Side-chain recognition between a nanobody and a NifU N-terminal domain protein

The target, the NIF system FeS cluster assembly NifU N-terminal domain-containing protein from Marfavirus: MKTVEIQRHIIAHVQVEVSNGYTQDLMIEVRGSTIFFRSRGKCTECNTMAAKAHAGKAINAAVALIPEMCDYERNEIGRLVLGLI

The starting nanobody, 126 residues long: QVQLVESGGGLVQAGGSLRLSCAVSGRTSSVYAVGWFRQAPGKEREFVATILWSRSISLYADSVKGRFTISRDTAKNMVFLQMNSLKIEDTALYYCAVNTDEGIIAPIEEDQYNYWGQGTQVTVSS

This is the structural model for those sequences.
């Protein structure tokens, strides 16, 4: 069954809580074997297989865009990415 | 028991807009996510969008990226799907559905949804 690849093209829009109670928008897009992270006009990425092996790879890519992200949101981003892939 | 009632479907020209509504009632404290799925004639039902009930997280199928927006009014237990730039291929029966299992972090599969509405028809003409 090849319909899985179509369903793996999901876009998540997240309002991420930062350390002082404000939010920042983050977009996560899974395309093929690459996960794209976008915020504030900048983009980072990580490989899906790398993220499956170590969720910290995805977390680091997101933190590079929003370094003020609180610890709770960092963990939630990791969990969300693993659910998308 | 959770009960779902969709509304807002209809006939619209390509390039137009529609706003679908889903009223959620019953045991709403068990709701984790509310999503929209659609089924075109002769096709399997497919994921469109979902919103996590207690979080500011929304998920979208790539086919609706940038055109559809899911939102909620928690005070009224309502979920909305704003559909812009409609295409003929968006023609389908649109279903609202509820996932009650918070262990499913990204509920994008129809078998992860426990309660379903009856559907509202959206027809996009050229």
């Amino acid at each position: 069954m090849k319909t899985v690849e179509i369903q793996r093209h999901i876009i998540a829009h997240v309002q991420v809580e930062v350390s002082n109670g404000y939010t920042q928008d983050l977009m996560i897009e899974v395309r093929g074997s690459t996960i794209f992270f976008r915020s504030r006009g900048k983009c980072t990425e990580c490989n899906t297989m790398a993220a499956k092996a170590h969720a910290g790879k995805a977390i680091n890519a997101a933190v590079a865009l929003i370094p003020e992200m609180c610890d709770y949101e960092r963990n939630e981003i990791g969990r969300l990415v693993l659910g998308l892939i | 028991q959770v009960q779902l009632v969709e509304s807002g479907g209809g006939l619209v020209q390509a390039g137009g807009s529609l706003r679908l509504s889903c009223a959620v009632s019953g045991r709403t404290s068990s709701v984790y996510a509310v999503g929209w799925f659609r089924q075109a004639p002769g096709k399997e039902r497919e994921f469109v969008a979902t919103i996590l009930w207690s979080r500011s997280i929304s998920l979208y199928a790539d086919s609706v990226k940038g055109r559809f927006t899911i939102s909620r009014d928690t005070a009224k237990n309502m979920v909305f799907l704003q559909m812009n730039s409609l295409k003929i291929e968006d023609t389908a029966l649109y279903y609202c559905a509820v996932n009650t299992d918070e262990g499913i972090i990204a509920p994008i599969e129809e078998d992860q949804y426990n309660y379903w509405g009856q559907g509202t028809q959206v027809t996009v003409s050229s």

Residues are numbered sequentially along each chain, not by an antibody scheme. The site comprised a target strand from Ile10 to Gln15, the loop preceding it, and a helical surface from Tyr72 to Leu84. The nanobody's CDR2 and adjoining framework ran alongside the strand, with binder Ser56, Ser58, Tyr60 and Asp62 forming backbone hydrogen bonds to target Gln15, His13, Ile11 and His9, respectively. Binder Arg55 reached target Glu73 and Glu76, while CDR3 covered target Ile10, Arg79, Leu80, Gly83 and Leu84.

Nothing here was measured: the structures were predicted, and each outcome came from comparing those predictions. Every round made substitutions in the current lead, initially the starting nanobody, and was judged against it.

1. Three substitutions came together: Ser56 to Ile and Ile57 to Gln in CDR2, and Ala106 to Thr in CDR3. Ser56 had hydrogen-bonded to target Gln15, Ile57 had rested on target Val14 and Leu80, and Ala106 had lain against target Gly83 and Leu84. The variant came out far behind in the prediction and was set aside. It could not be placed reliably on the target. A polar amide in a hydrophobic patch was a plausible cause, but the three effects could not be separated.

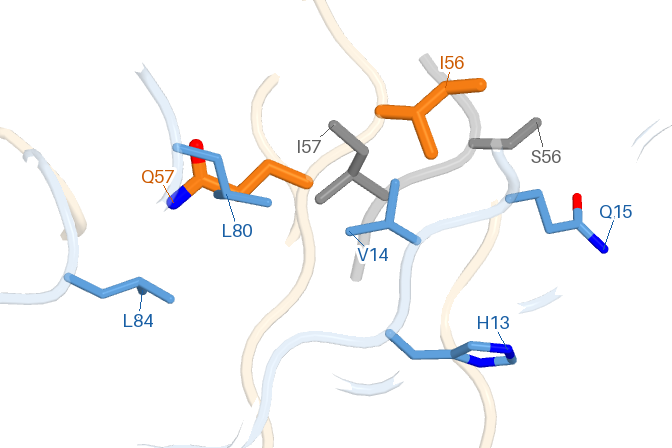
Ile57 to Gln and Ser56 to Ile near target His13, Val14, Gln15, Leu80 and Leu84, with old side chains in gray, new ones in orange and target residues in blue. Each close-up shows one of several predicted models, with close polar atoms joined by dashes; a bond that most other predictions lack is treated as absent in the text.

2. Ser58 to Met altered a CDR2 residue that had held target His13 only through the backbone. Predicted binding was stronger, and the variant became the current lead. Met58 kept the backbone bond and laid its side chain against His13, while binder Tyr60 lost its contact with that residue. The long, flexible methionine probably covered the imidazole ring in a way that serine could not.

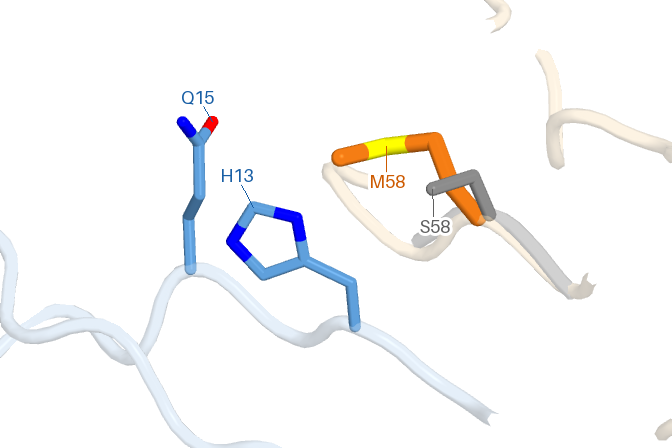
Ser58 to Met, shown with target His13 and Gln15.

3. Ala106 to Leu enlarged the side chain facing target Gly83 and Leu84. Computed binding went up, and the substitution was carried forward. Leu106 touched the same two residues. Elsewhere, binder Leu59 gained contact with target Ile10, while binder Ser56 and Asp62 lost packing against target Gln15 and Ile11. Glycine leaves an open patch on a helix, which leucine may have filled more fully in this design.

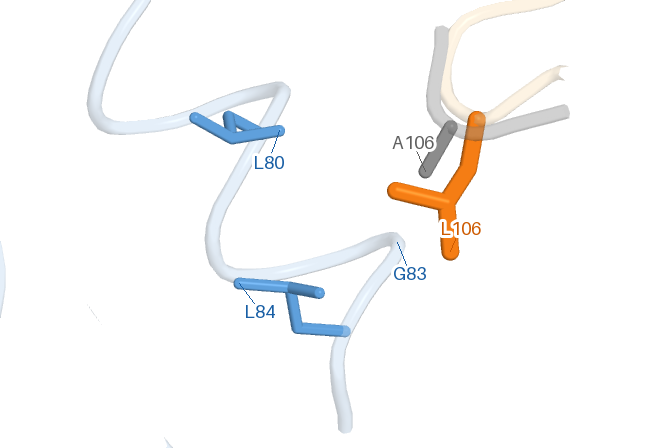
Ala106 to Leu beside target Leu80, Gly83 and Leu84.

4. Val31 to Thr in CDR1 was combined with two reversions, Met58 to Ser and Leu106 to Ala. Val31 had no persistent target contact, Met58 lay against target His13 and Gln15, and Leu106 met target Gly83 and Leu84. The set was computed to be strongly unfavorable and was dropped. Ser58 retained only the backbone bond, Ala106 kept the same neighbors, and Thr31 made no lasting contact. Undoing both earlier gains was the simplest explanation, although an effect of Thr31 could not be excluded.

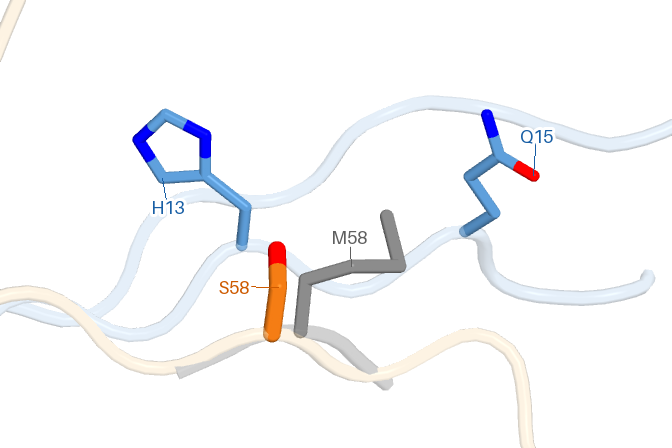
Met58 to Ser, shown with target His13 and Gln15.

5. Ile105 to Leu moved the branch point of a CDR3 side chain that leaned on target Arg79. The substitution was predicted to be neutral and was not kept. Leu105 also leaned on Arg79, suggesting that either isomer could cover the aliphatic part of the arginine.

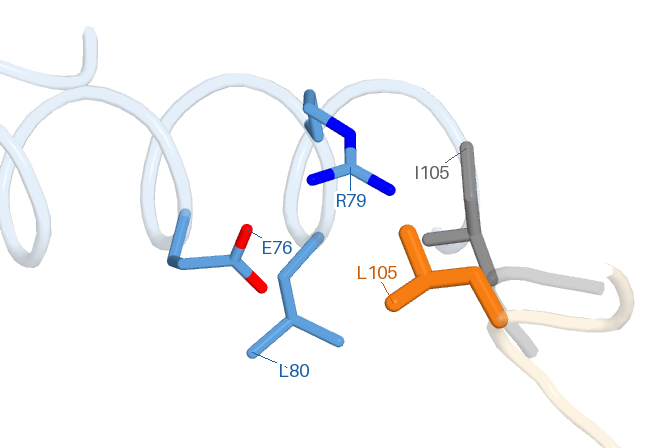
Ile105 to Leu near target Glu76, Arg79 and Leu80.

6. Leu59 to Pro replaced a CDR2 residue that sat on target Ile10 and Ala12. Computed binding fell sharply, so the current lead stood. The model found no dependable arrangement for the complex. Proline lacks an amide hydrogen and restricts the backbone, so it probably distorted the segment pairing with the target strand, besides removing the leucine's packing.

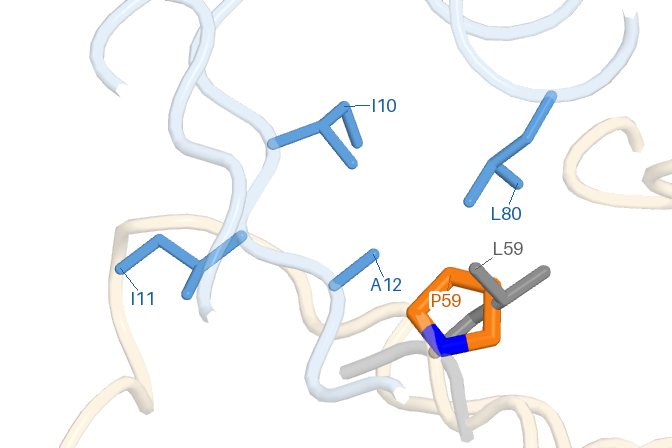
Leu59 to Pro, with target Ile10, Ile11, Ala12 and Leu80.

7. Arg55 to Tyr changed a CDR2 residue that packed against target Glu76 and formed a salt bridge with it, while lying near the like charge of target Arg79. Predicted binding was much weaker, and Arg55 stayed. The variant's position on the target was uncertain. Losing the salt bridge may have contributed, as may the difficulty of fitting a rigid ring where a flexible chain had been.

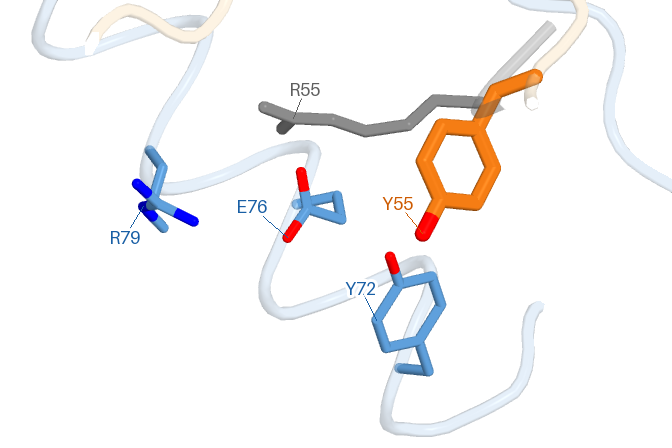
Arg55 to Tyr, with the variant laid onto the earlier design's pose, near target Tyr72, Glu76 and Arg79.

8. Gly103 to Asp added a charge at a CDR3 position with no regular target contact. The prediction was essentially unchanged, and the current lead was retained. Asp103 also stayed clear of the target, which presumably left its charge without a partner to attract or repel.

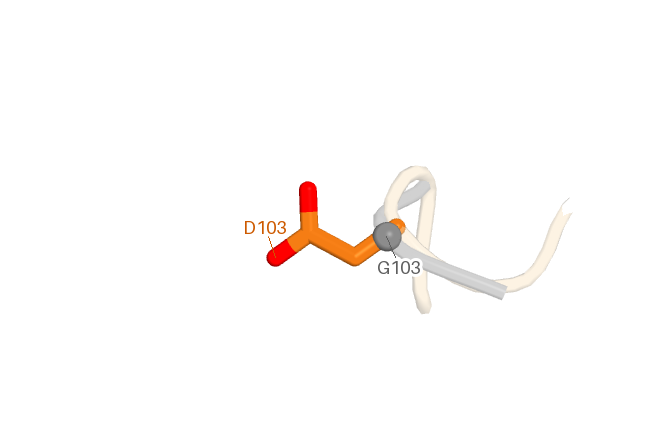
Gly103 to Asp, with no target residue close enough to be drawn.

9. Leu106 to Phe put an aromatic ring at the position touching target Gly83 and Leu84. This was predicted to be highly deleterious and was discarded. Phe106 kept both contacts and also reached target Leu80, while binder Ser56 regained contacts with target Gln15. The added contacts did not explain the loss, though the ring may have been too bulky to sit well against the helix.

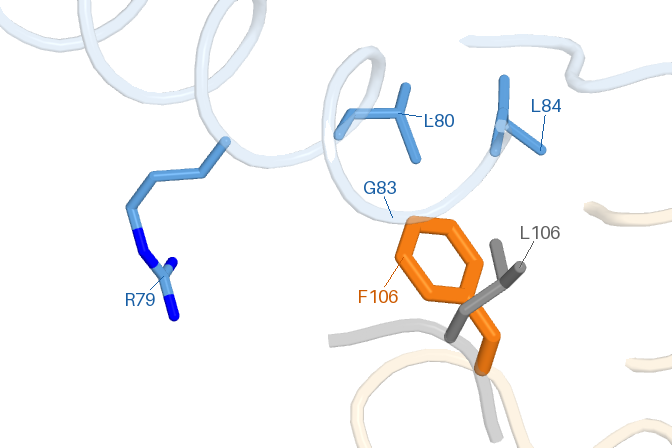
Leu106 to Phe among target Arg79, Leu80, Gly83 and Leu84.

10. Ser56 to Ala in CDR2 accompanied Ile108 to Glu in CDR3. Ser56 had shared a backbone hydrogen bond with target Gln15, and Ile108 had rested on target Ile10. The pair came out far behind in the prediction and went no further. No trustworthy complex emerged. Alanine can form the same backbone bond, so a carboxylate against hydrophobic Ile10 was the likelier cause, although neither substitution was tested alone.

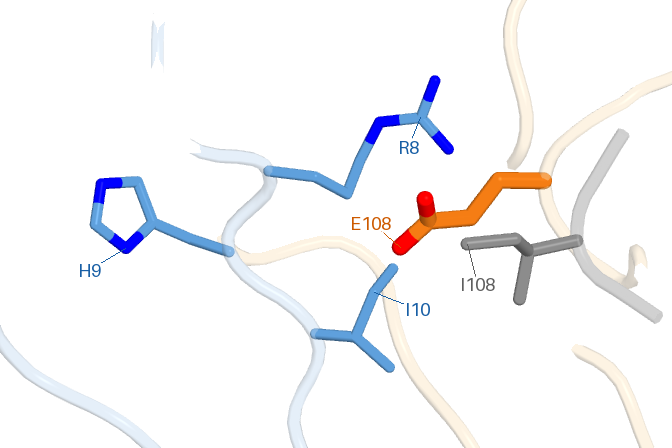
Ile108 to Glu, with the variant laid onto the earlier design's pose, near target Arg8, His9 and Ile10.

11. Leu59 to Phe was paired with Glu109 to Asn in CDR3. Leu59 had touched target Ile10 and Ala12, and Glu109 had formed a salt bridge with target Arg8. Computed binding went down, and neither was adopted. Phe59 kept the leucine's contacts and extended to target Leu80, while Asn109 made a hydrogen bond to Arg8 in place of the salt bridge. Crowding by the ring, loss of the charge pair, or both could have been responsible.

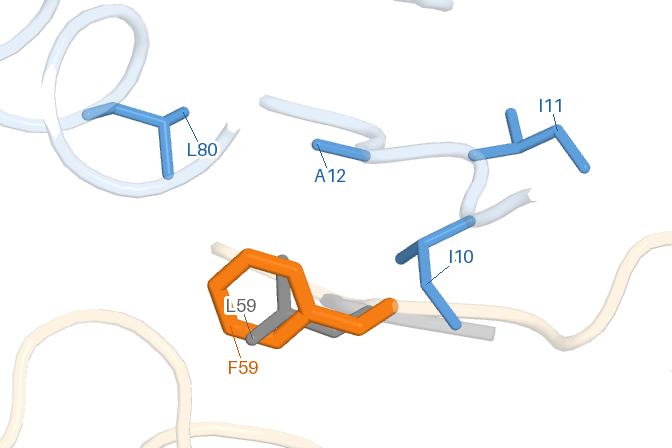
Leu59 to Phe, with target Ile10, Ile11, Ala12 and Leu80.

12. Ile57 to Phe enlarged the residue then resting on target Val14. The substitution was computed to be very unfavorable, leaving the current lead in place. The model could not settle on a binding mode. Since phenylalanine is also hydrophobic, the problem was probably its size or shape in the space between the target's strand and helix.

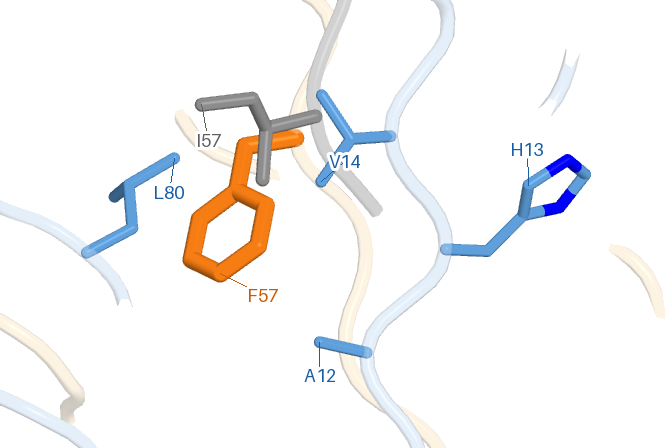
Ile57 to Phe near target Ala12, His13, Val14 and Leu80.

13. Leu52 to Tyr in CDR2 came with Ile105 to Leu and Leu106 to Ala. Leu52 had made no sustained target contact, Ile105 had touched target Arg79, and Leu106 had touched target Gly83 and Leu84. The combination came out ahead in the prediction and became the current lead. Tyr52 grazed target Leu80, Leu105 now spanned Arg79 and Gly83, and Ala106 kept the same neighbors. Binder Arg55 also regained a salt bridge with target Glu73.

On their own, Leu105 had been neutral and alanine had trailed leucine at 106. Tyr52 may therefore have helped, or the smaller Ala106 may have let Leu105 settle over Gly83, but no variant distinguished these possibilities.

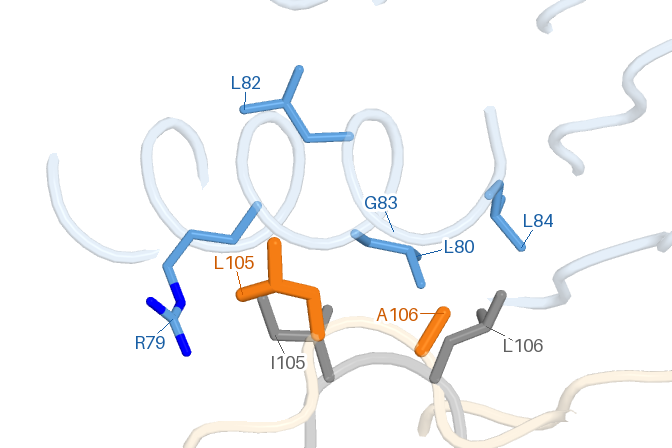
Leu106 to Ala and Ile105 to Leu, with target Arg79, Leu80, Leu82, Gly83 and Leu84.

14. Arg55 to Tyr was tried in this new setting, where the arginine formed salt bridges with both target Glu73 and Glu76. Predicted binding was weaker, and the substitution was rejected. This time a complex could be modelled, with Tyr55 hydrogen-bonded to target Tyr72 and lying against Tyr72 and Glu76. These contacts apparently did not make up for the lost salt bridges and the arginine's flexibility.

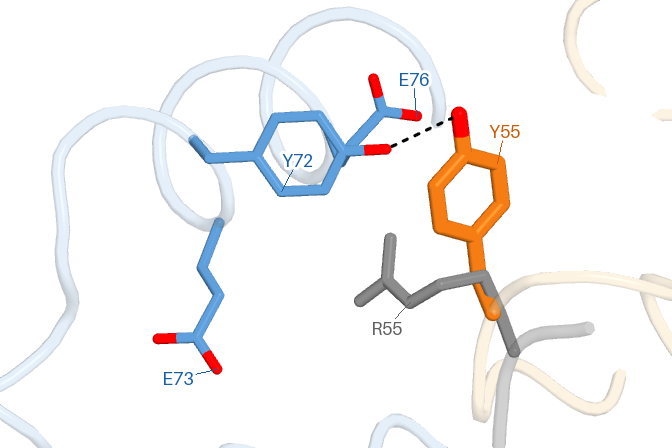
Arg55 to Tyr beside target Tyr72, Glu73 and Glu76.

15. Ile57 to Leu exchanged isomers at the position touching target Val14 and Leu80. Computed binding dropped steeply, so Ile57 was retained. Leu57 met the same two residues, and binder Leu105 lost its contact with target Gly83. These small differences hardly accounted for so large an effect. Together with round 12, the result suggested a need for isoleucine's particular shape, whose β-branching also favors an extended backbone.

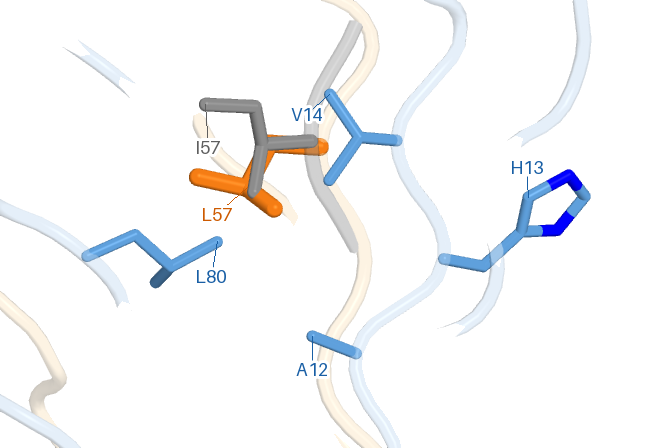
Ile57 to Leu near target Ala12, His13, Val14 and Leu80.

16. Ser54 to Gly and Arg55 to Met changed adjacent CDR2 residues. Ser54 had no stable target contact, whereas Arg55 was paired with target Glu73 and Glu76. The substitutions were predicted to be beneficial together, and both entered the current lead. Met55 lay across target Tyr72, Glu73 and Glu76, and Gly54 just brushed Tyr72. Binder Glu102 gained a hydrogen bond to target Arg79 involving the backbone, while binder Ser56 and Asp62 lost some packing.

The salt bridges were thus dispensable in this setting. Methionine may have followed the helical surface better than a tyrosine ring, and glycine may have eased the turn, but their contributions were not separated.

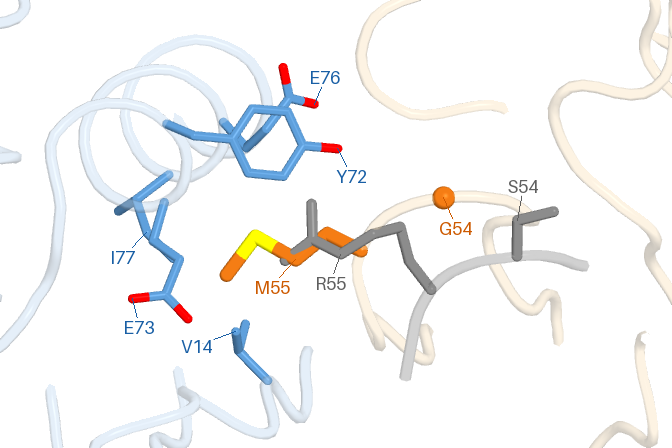
Arg55 to Met and Ser54 to Gly, with target Val14, Tyr72, Glu73, Glu76 and Ile77.

17. Ile108 to Val shortened the side chain resting on target Ile10. Computed binding stayed about the same, and Ile108 was kept. Val108 still touched Ile10 and added a hydrogen bond to target Arg8 involving the backbone. The smaller branched residue apparently preserved the packing that mattered.

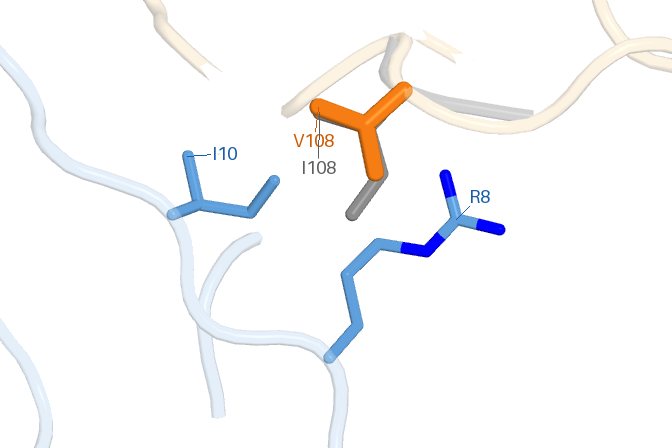
Ile108 to Val beside target Arg8 and Ile10.

The best design was the one from round 16. It differed from the start by Leu52 to Tyr, Ser54 to Gly, Arg55 to Met, Ser58 to Met and Ile105 to Leu. Its predicted binding was far stronger than that of the starting nanobody, and its interface was modelled with confidence.

Its sequence was: QVQLVESGGGLVQAGGSLRLSCAVSGRTSSVYAVGWFRQAPGKEREFVATIYWGMSIMLYADSVKGRFTISRDTAKNMVFLQMNSLKIEDTALYYCAVNTDEGILAPIEEDQYNYWGQGTQVTVSS

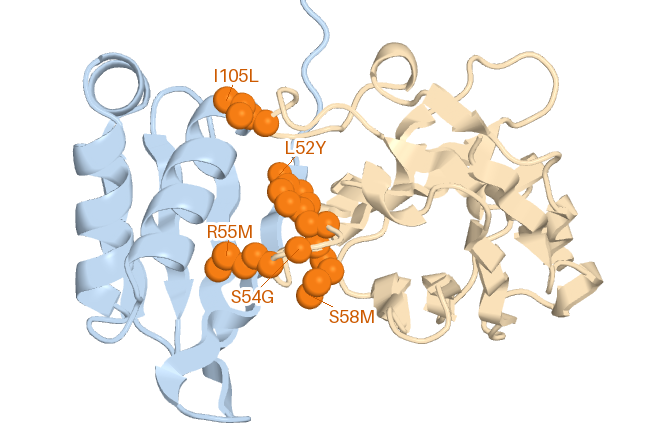
The whole final complex, with the target in pale blue, the binder in pale orange and the side chains that differ from the start as orange spheres.

The predictions favored a binder that paired with target His9 to Gln15 through the backbone of positions 56, 58, 60 and 62, with well-fitted hydrophobic side chains along that segment. Position 57 was best served by isoleucine against target Val14 and Leu80, position 58 by methionine over target His13, and position 59 by leucine on target Ile10 and Ala12. At position 108, either isoleucine or valine suited target Ile10.

Along the helical surface, the predictions favored a long, flexible residue at binder position 55, either arginine pairing with the target's glutamates or, in the best design, methionine following Gly54. Position 105 accepted isoleucine or leucine against target Arg79. Position 106 took alanine or leucine over target Gly83 and Leu84, with leucine ahead in the earlier setting and alanine part of the best design alongside Tyr52 and Leu105.

The computed results argued against tyrosine at 55, leucine or phenylalanine at 57, proline at 59 and phenylalanine at 106. Less certainly, because they were tried only in combination, they also disfavored polar or charged groups at 57 and 108, phenylalanine at 59 and removal of the charge at 109.